# Side-chain substitutions in a nanobody directed at an NlpE OB domain

The target was an NlpE C-terminal OB domain-containing protein from Vibrionaceae: MLTTRSRIKTVSLLFTFLLSACSSEPYVGETETMEGVYTWGHEVHSFQPCNTDKYYWVEGQDSVLKPLIEEASKLQAEQEEPYQPIYVKIKAEIEPQVTTGFAADYDGAIKILAVQESHSSVPKQCKAPL

The starting binder was a 123-residue nanobody: QVQLVESGGGLVQAGGSLRLSCAASGRTSSIKAYGWFRQAPGKERESVAAIYAKIPITHYADSVKGRFTISRDNSKNTVYLQMNSLKPEDTAVYYCAAGARLEDNPDGYIDYWGQGTQVTVSS

The predicted pose of the binder on its target:
Amino acid sequence: MLTTRSRIKTVSLLFTFLLSACSSEPYVGETETMEGVYTWGHEVHSFQPCNTDKYYWVEGQDSVLKPLIEEASKLQAEQEEPYQPIYVKIKAEIEPQVTTGFAADYDGAIKILAVQESHSSVPKQCKAPL
Amino acid sequence: QVQLVESGGGLVQAGGSLRLSCAASGRTSSIKAYGWFRQAPGKERESVAAIYAKIPITHYADSVKGRFTISRDNSKNTVYLQMNSLKPEDTAVYYCAAGARLEDNPDGYIDYWGQGTQVTVSS
Repeated sequence: MLTTRSRIKTVSLLFTFLLSACSSEPYVGETETMEGVYTWGHEVHSFQPCNTDKYYWVEGQDSVLKPLIEEASKLQAEQEEPYQPIYVKIKAEIEPQVTTGFAADYDGAIKILAVQESHSSVPKQCKAPL
Repeated sequence: QVQLVESGGGLVQAGGSLRLSCAASGRTSSIKAYGWFRQAPGKERESVAAIYAKIPITHYADSVKGRFTISRDNSKNTVYLQMNSLKPEDTAVYYCAAGARLEDNPDGYIDYWGQGTQVTVSS
């Protein structure tokens, strides 16, 4: 009366591939929304994307850049210290690296097309390497 | 690998000045920034000043603004901290530091440290 059949289970190893969407570095001609730190001052016009060690020379139309430059100048005067960081969320176009002048010391160049957000409170992940 | 060697520490009276030097050697081309840190007895190490390796962006702790100046001399591969109007509160071991990459370490990603140089400010 009643034999218990042992079920032999075929163990299929299902490899679940987790696709991590790693941010690739921007390429020339790419337009993208970026967040990072804007710095303007003597010999400096810089954008550093959050969570990176890259800093880009900044270009753009005067009408787009003027509010950022005015904010940077105000912060410099208030803090009595140059190079005050401004957090920005921007739409920007990646430009060819500039090989002359101050811009040649940067990892690349961007053209800021629009400023979507700006303020002086910088998130922790956006701060400089040191 | 990168080596950092500090020098220029010593004993100085309050109101005096001192210049620290940090000589960098080895594979320095990957360094993105240099900094000075300090640690007083019984206290946590704190940031003092930082400078980008290739562009002139600098940062200072509030407690040293207007008194301390960080600079670099690329021909000597050396970073300096000019300390003016010294106070007894500036007494600490001063460390040179260097960072190559920013990661998920928001206190600064520091790849290399020097051994430190003592600064003592007497009243």

The starting interface included the target's strand residues Thr39 and Val44, the aromatics Tyr55, Tyr83 and Tyr106, the acids Asp53, Glu81, Asp105 and Asp107, and the terminal Pro129 and Leu130. Numbering runs sequentially along each chain, without an antibody scheme.

Nothing was assayed, and all structures and effects on binding were model predictions. In each round, a script made substitutions in the baseline, the best design up to that point.

## Proline 56 to isoleucine, arginine 101 to glutamate, tyrosine 109 to arginine

The binder's Pro56, in CDR2, rested against target Val44, while Arg101 and Tyr109, in CDR3, had no consistent contacts. The binder bearing these substitutions was predicted to engage the target less tightly than the baseline and was dropped.

Ile56 reached target Val44 and Tyr83, and Arg109 found no stable partner. Glu101 lay near target Asp53, suggesting charge repulsion, although the effects could not be separated.

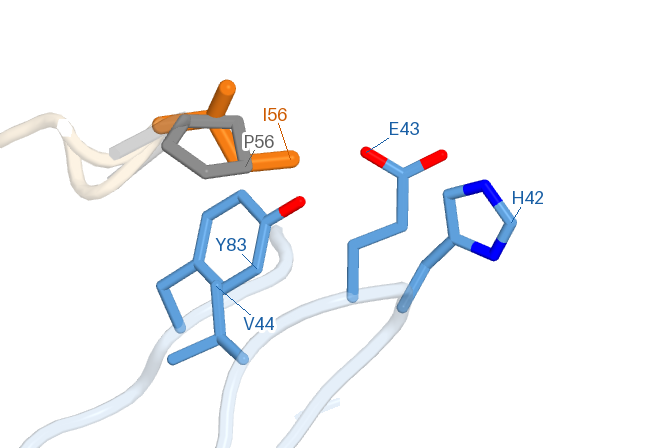
Proline 56 to isoleucine near target Val44 and Tyr83, with the old side chain gray, the new one orange and target residues blue. The close-ups each come from a single predicted structure, whose polar contacts are dashed; some don't hold up in repeat predictions, and the text doesn't count them.

## Lysine 32 to arginine, glycine 108 to glutamate, aspartate 111 to isoleucine

In CDR1, Lys32 touched target Asp53 and formed a salt bridge with target Asp107. Gly108 and Asp111, in CDR3, had no regular partners. The model marked this variant as probably a better binder, and it became the baseline.

Arg32 bridged to target Asp53 and touched target Pro129, which the binder's Tyr109 now also met. Ile111 lay against target Leu130, while Glu108 remained unengaged. Both the charge pairing and the nonpolar contacts may have contributed.

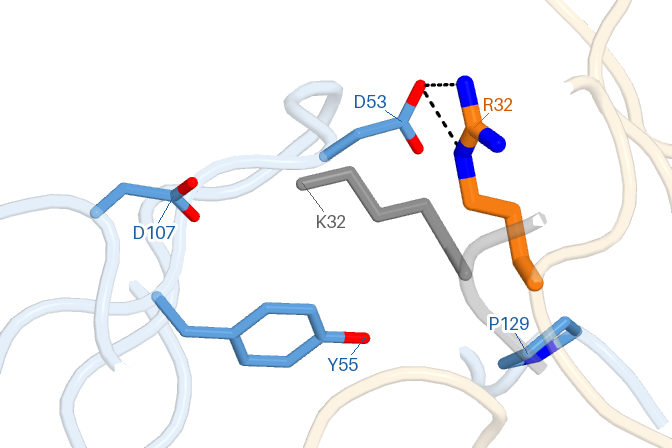
Lysine 32 to arginine, with target Asp53, Tyr55, Asp107 and Pro129.

## Isoleucine 111 to valine

The newly introduced Ile111 sat against target Leu130. With valine in its place, predicted binding held about steady, and the baseline was retained.

Val111 kept that contact, so the smaller branched side chain apparently sufficed. Elsewhere, the binder's Lys54 met target Tyr55 and its Lys65 hydrogen-bonded to the backbone of target Glu80, without net benefit.

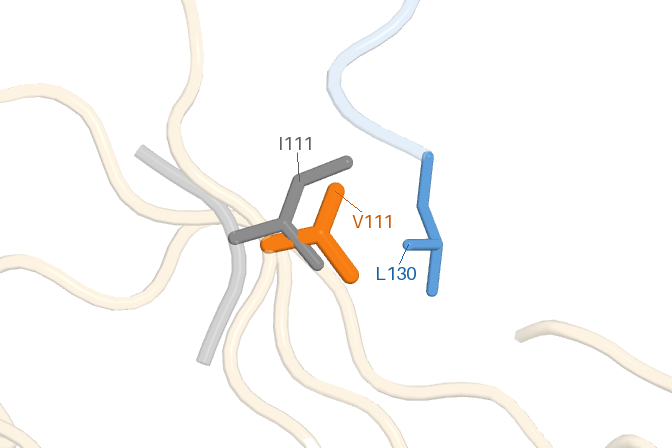
Isoleucine 111 to valine beside target Leu130.

## Glycine 35 to leucine

Gly35, in CDR1, only grazed target Leu130. The sequence containing leucine was predicted to bind far more loosely and was rejected.

The model could not place this binder reliably. Glycine has no side chain, and leucine may have crowded either the target's terminus or neighbouring binder residues.

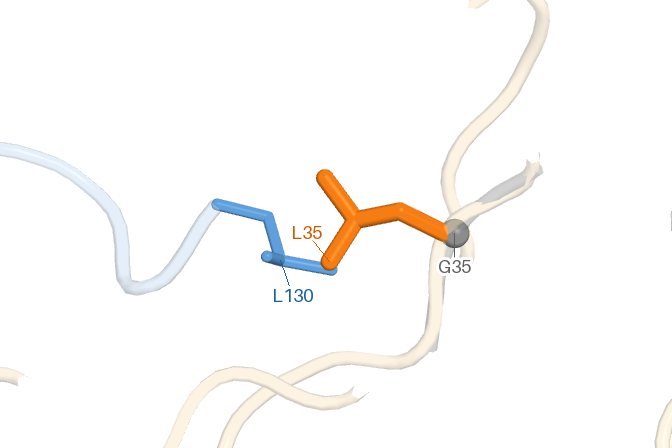
Glycine 35 to leucine near target Leu130, with the variant overlaid on the earlier design's pose.

## Alanine 98 to proline

Ala98, at the base of CDR3, made marginal contact with target Leu130. The binder bearing proline was expected to engage the target much less tightly than the baseline, which stood.

No dependable binding geometry emerged. Proline restricts the backbone and lacks an amide hydrogen, so it may have distorted the strand leading into CDR3.

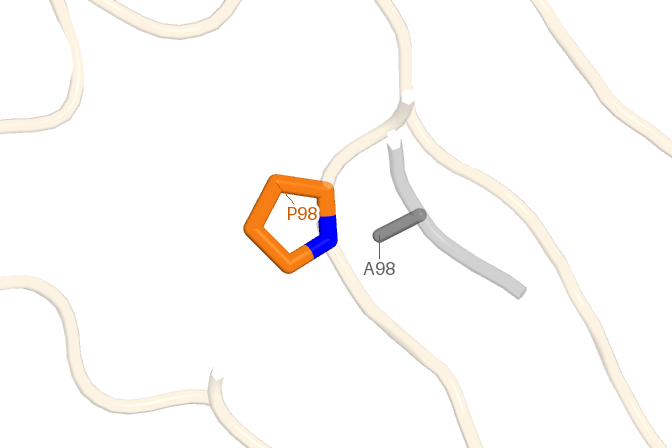
Alanine 98 to proline, with no target residue near enough to draw.

## Lysine 54 to arginine, leucine 102 to proline

Lys54, in CDR2, formed a salt bridge with target Asp107, and Leu102, in CDR3, had no lasting contact. The pair was judged computationally to give a probably better binder and was carried forward.

Arg54 paired with target Asp105 instead, Pro102 stayed unengaged, and the binder's Ile57 left target Tyr83. Arginine's broad charged group may have suited this acidic patch, but proline could equally have helped by stiffening CDR3.

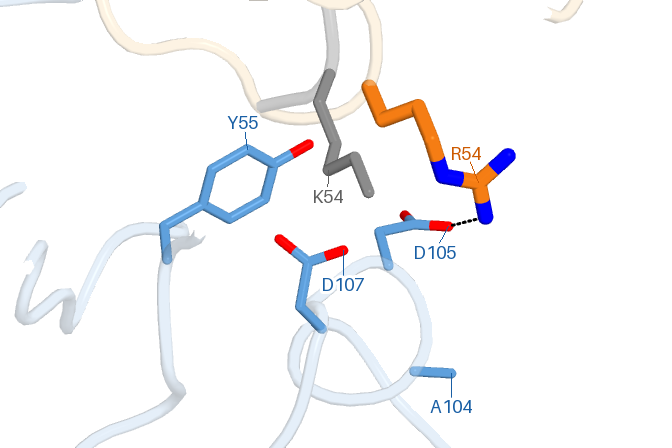
Lysine 54 to arginine, with target Tyr55, Ala104, Asp105 and Asp107.

## Tyrosine 52 to alanine, isoleucine 57 to phenylalanine, arginine 101 to lysine

In CDR2, Tyr52 hydrogen-bonded to target Gln48 and touched target Tyr55 and Pro129, while Ile57 covered target Thr39 and Val44. Arg101 by now formed a salt bridge with target Asp53. Predicted binding worsened sharply with these substitutions, and none was kept.

The modelled complex was too uncertain for contacts to be read. Removing one aromatic ring, inserting another and altering a salt bridge could each have contributed.

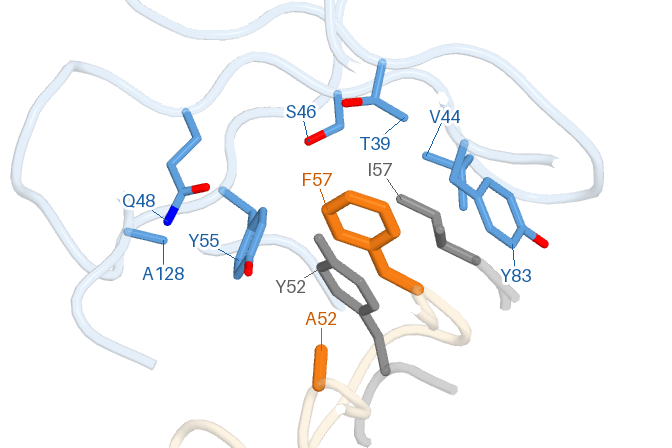
Isoleucine 57 to phenylalanine and tyrosine 52 to alanine, with target residues including Thr39, Val44, Gln48 and Tyr55.

## Proline 56 to aspartate

The binder's Pro56 made a nonpolar contact with target Val44. The sequence containing aspartate bound more loosely in the prediction and was set aside.

Asp56 lost that contact and sat near target Glu43. Exchanging nonpolar packing for adjacent negative charges probably accounted for the decline.

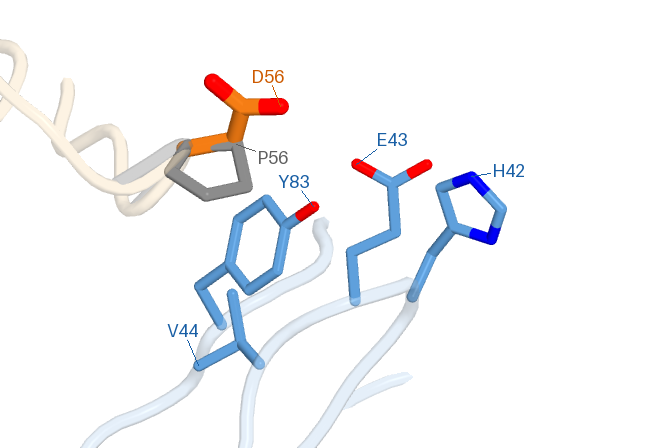
Proline 56 to aspartate, with target His42, Glu43, Val44 and Tyr83.

## Tyrosine 52 to proline, proline 56 to alanine, threonine 58 to methionine

Within CDR2, Tyr52 contacted target Gln48, Tyr55 and Pro129, Pro56 met target Val44, and Thr58 skimmed target Pro82 and Tyr83. The binder bearing all three substitutions was predicted to engage the target about as tightly as the baseline, which was retained.

Pro52 kept only target Tyr55, Ala56 and Met58 made faint contacts, and Ile111 left target Leu130. Meanwhile, Arg54 hydrogen-bonded to the backbone of target Asp105 and Ile57 reached target Tyr55, perhaps offsetting those losses. Tyrosine was evidently dispensable in this combination.

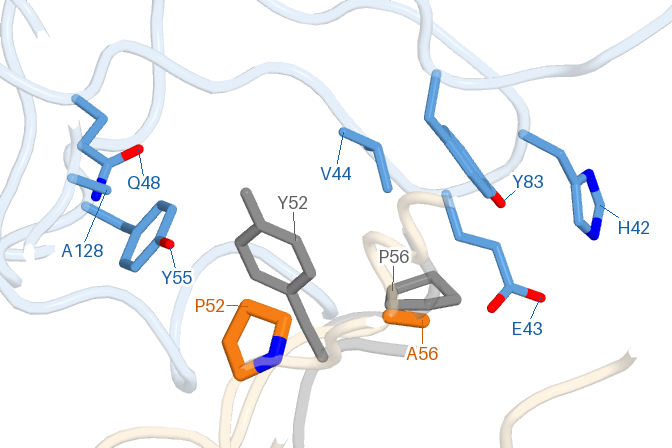
Tyrosine 52 to proline and proline 56 to alanine, with target residues including Val44, Gln48, Tyr55 and Tyr83.

## Threonine 58 to methionine

Thr58, at the fringe of target Pro82 and Tyr83, was next replaced alone. The model marked the result as probably a worse binder, and it was dropped.

Met58 only brushed target Glu81 and Tyr83. These contacts did not explain the decline, which the accompanying substitutions may have masked in the preceding round.

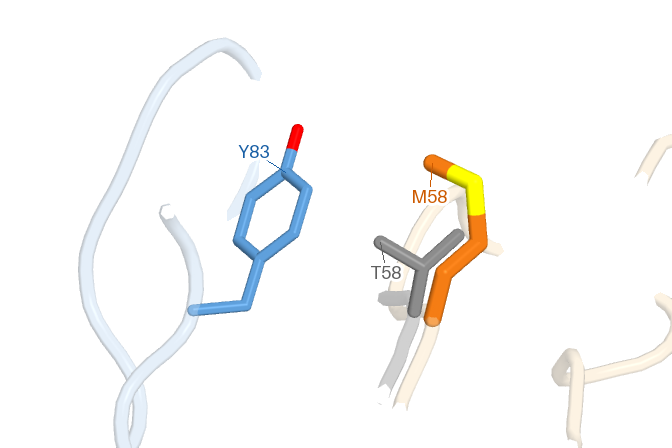
Threonine 58 to methionine near target Tyr83.

## Arginine 32 to histidine, arginine 54 to serine, proline 56 to tryptophan

Arg32 formed salt bridges with target Asp53 and Asp107, hydrogen-bonded to the Asp53 backbone and touched target Tyr55. Arg54 paired with target Asp105, and Pro56 met target Val44. Computed binding worsened greatly, leaving the baseline in place.

No trustworthy pose was found. Lost positive charge opposite the target's aspartates was a plausible cause, as was tryptophan's bulk.

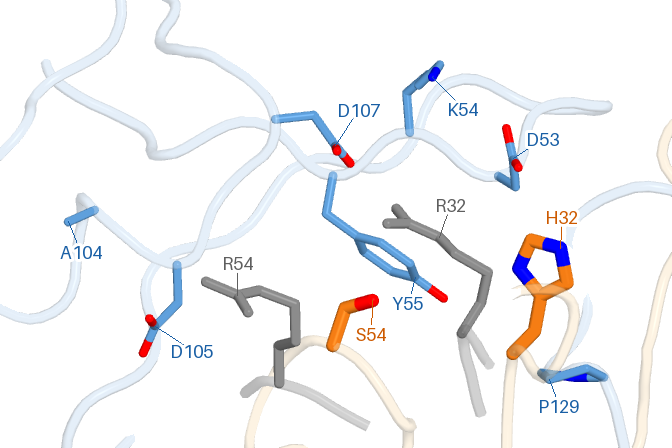
Arginine 32 to histidine and arginine 54 to serine, with target residues including Asp53, Asp105 and Asp107.

## Alanine 100 to valine

Ala100, in CDR3, had no persistent contact with the target. The sequence containing valine was predicted to bind with essentially unchanged tightness and was not adopted.

Val100 likewise found no partner, consistent with a position that tolerated a little extra bulk.

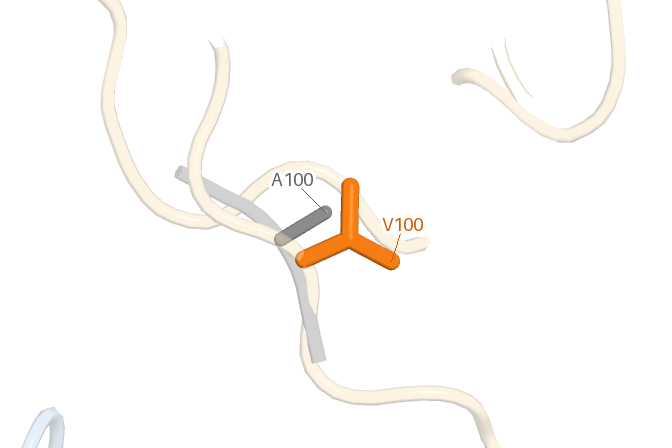
Alanine 100 to valine, with no target residue within drawing range.

## Tyrosine 52 to arginine

The binder's Tyr52 hydrogen-bonded to target Gln48 and lay against target Tyr55 and Pro129. The binder bearing arginine was predicted to engage the target more tightly than the baseline and replaced it.

Arg52 still touched target Tyr55 and now hydrogen-bonded to the backbones of target Asp53 and Leu130. The binder's Tyr109 also bonded to that Leu130 backbone, and Ile57 reached target Tyr55. Arginine's length and multiple hydrogen-bond donors probably let it link separate target segments while preserving contact with the aromatic ring.

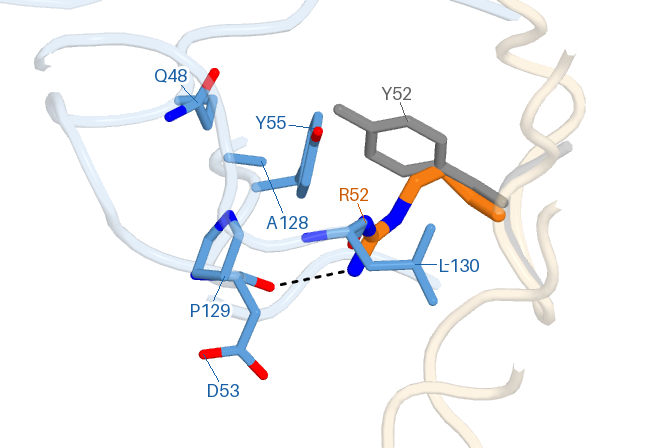
Tyrosine 52 to arginine, with target residues including Asp53, Tyr55 and Leu130.

## Isoleucine 57 to threonine

Ile57 now spanned target Thr39, Val44 and Tyr55. The threonine variant was marked in the prediction as probably a much worse binder and was rejected.

Thr57 touched target Val44 and Tyr83 instead. Arg52 lost its bond to target Leu130, Ile55 left target Asp105, and framework Lys65 lost its bond to target Gln79. A smaller, polar side chain probably suited this largely nonpolar patch poorly and unsettled the wider interface.

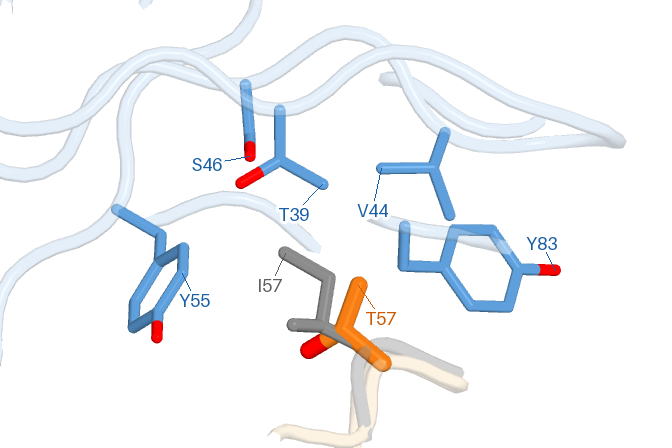
Isoleucine 57 to threonine, with target Thr39, Val44, Ser46, Tyr55 and Tyr83.

## Arginine 32 to serine, arginine 101 to lysine

Both binder arginines formed salt bridges with target Asp53, despite lying near the positive target Lys54, and Arg32 also paired with target Asp107. Predicted binding worsened, and the arginines were kept.

Ser32 only hydrogen-bonded to target Asp53, while Lys101 lost its salt bridge but remained near target Lys54. The Arg54 bridge to target Asp105 and the bonds from Arg52 to target Leu130 and Lys65 to target Gln79 also disappeared. Reduced charge pairing was the likely cause, though neither substitution was isolated.

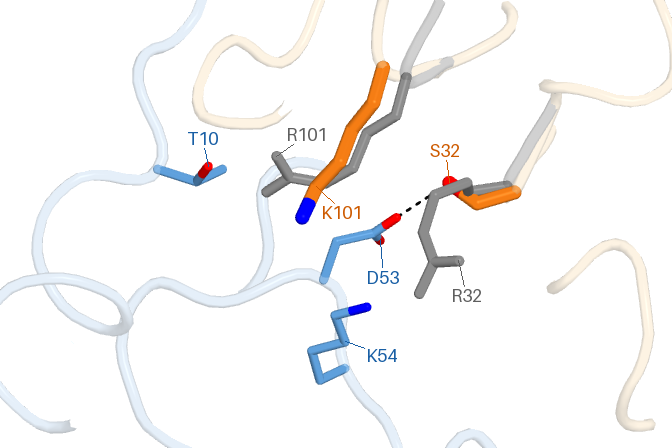
Arginine 101 to lysine and arginine 32 to serine near target Asp53 and Lys54, with the old binder overlaid on the new pose.

## Alanine 50 to aspartate

Ala50, in CDR2, lay just within reach of target Leu130. The sequence containing aspartate bound about as tightly in the model, and the baseline stayed.

Asp50 remained similarly peripheral. Arg52 lost its bond to the backbone of target Asp53, suggesting that this bond was not essential by itself.

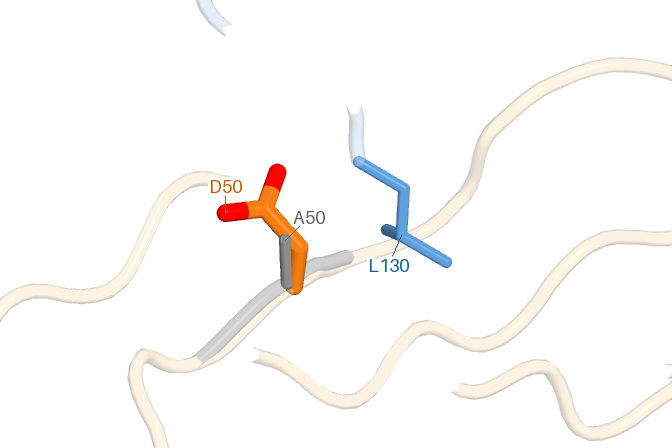
Alanine 50 to aspartate near target Leu130.

## Isoleucine 57 to valine

The binder's Ile57 contacted target Thr39, Val44 and Tyr55. The binder bearing valine was expected to engage the target less tightly than the baseline and was dropped.

Val57 retained only target Val44. The decline was milder than with the similarly sized threonine, suggesting that both reach and nonpolar character mattered.

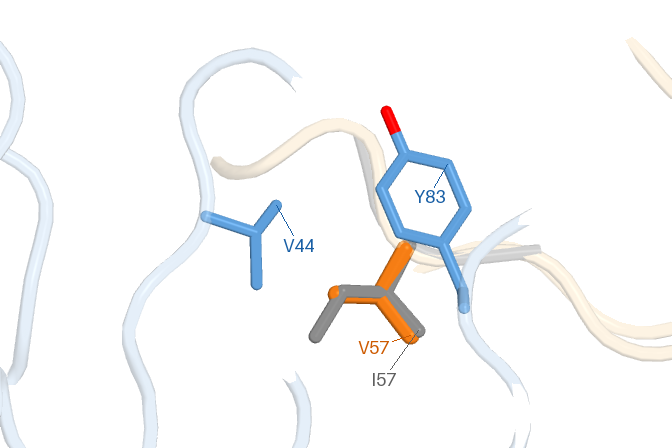
Isoleucine 57 to valine near target Val44 and Tyr83, with the old binder overlaid on the new pose.

## Tyrosine 109 to lysine

Tyr109 lay against target Asp53 and Pro129 and hydrogen-bonded to the backbone of target Leu130. The model marked the lysine variant as probably a worse binder, and it was not kept.

Lys109 preserved the Asp53 contact and the hydrogen bond but left target Pro129, which Ala50 now touched. Arg52 lost its bond to target Leu130, and Lys65 left target Gln79 and Glu81. The flat ring probably supported the target's terminus better than a flexible chain did.

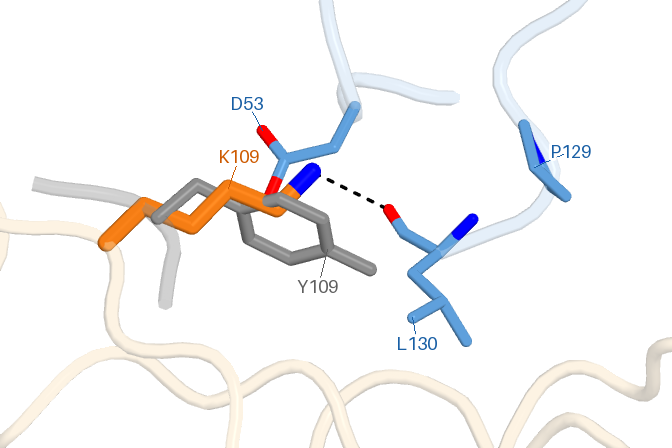
Tyrosine 109 to lysine, with target Asp53, Pro129 and Leu130.

## The final design

The best design was the baseline established by tyrosine 52 to arginine. It also carried Arg32, Arg54, Pro102, Glu108 and Ile111 from earlier rounds. It was predicted to bind far better than the starting nanobody, with a confidently modelled interface.

Its sequence was: QVQLVESGGGLVQAGGSLRLSCAASGRTSSIRAYGWFRQAPGKERESVAAIRARIPITHYADSVKGRFTISRDNSKNTVYLQMNSLKPEDTAVYYCAAGARPEDNPDEYIIYWGQGTQVTVSS

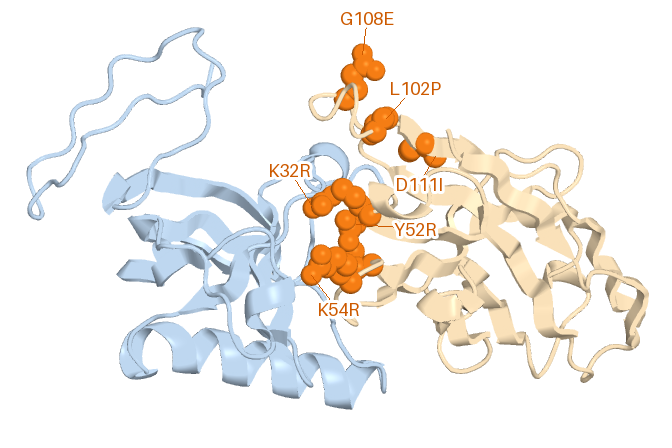
The final complex, with the target pale blue, the binder pale orange and side chains differing from the start as orange spheres.

## What the predictions favored at this site

The predictions favored arginines at binder positions 32, 54 and 101, facing target Asp53, Asp105 and Asp107, although these were only varied in combinations. Arginine at position 52, bonding to the target backbone at Asp53 and Leu130, was the one gain traced to a single substitution.

Nonpolar contacts complemented these charges. Isoleucine was preferred at binder position 57, over target Thr39, Val44 and Tyr55, with a compact, uncharged residue such as proline at 56. The target's Pro129 and Leu130 were best served by tyrosine at binder position 109 and isoleucine or valine at 111. The binder's Ala33, Phe37, Ile55, Lys65 and Gly66 also made contacts but were never varied.

The predictions disfavored acidic side chains facing target Glu43 and possibly Asp53, and smaller or polar residues at binder position 57. They also disfavored methionine alone at 58 and, strongly, leucine at 35 or proline at 98, where slight contact with the target did not mean freedom to substitute.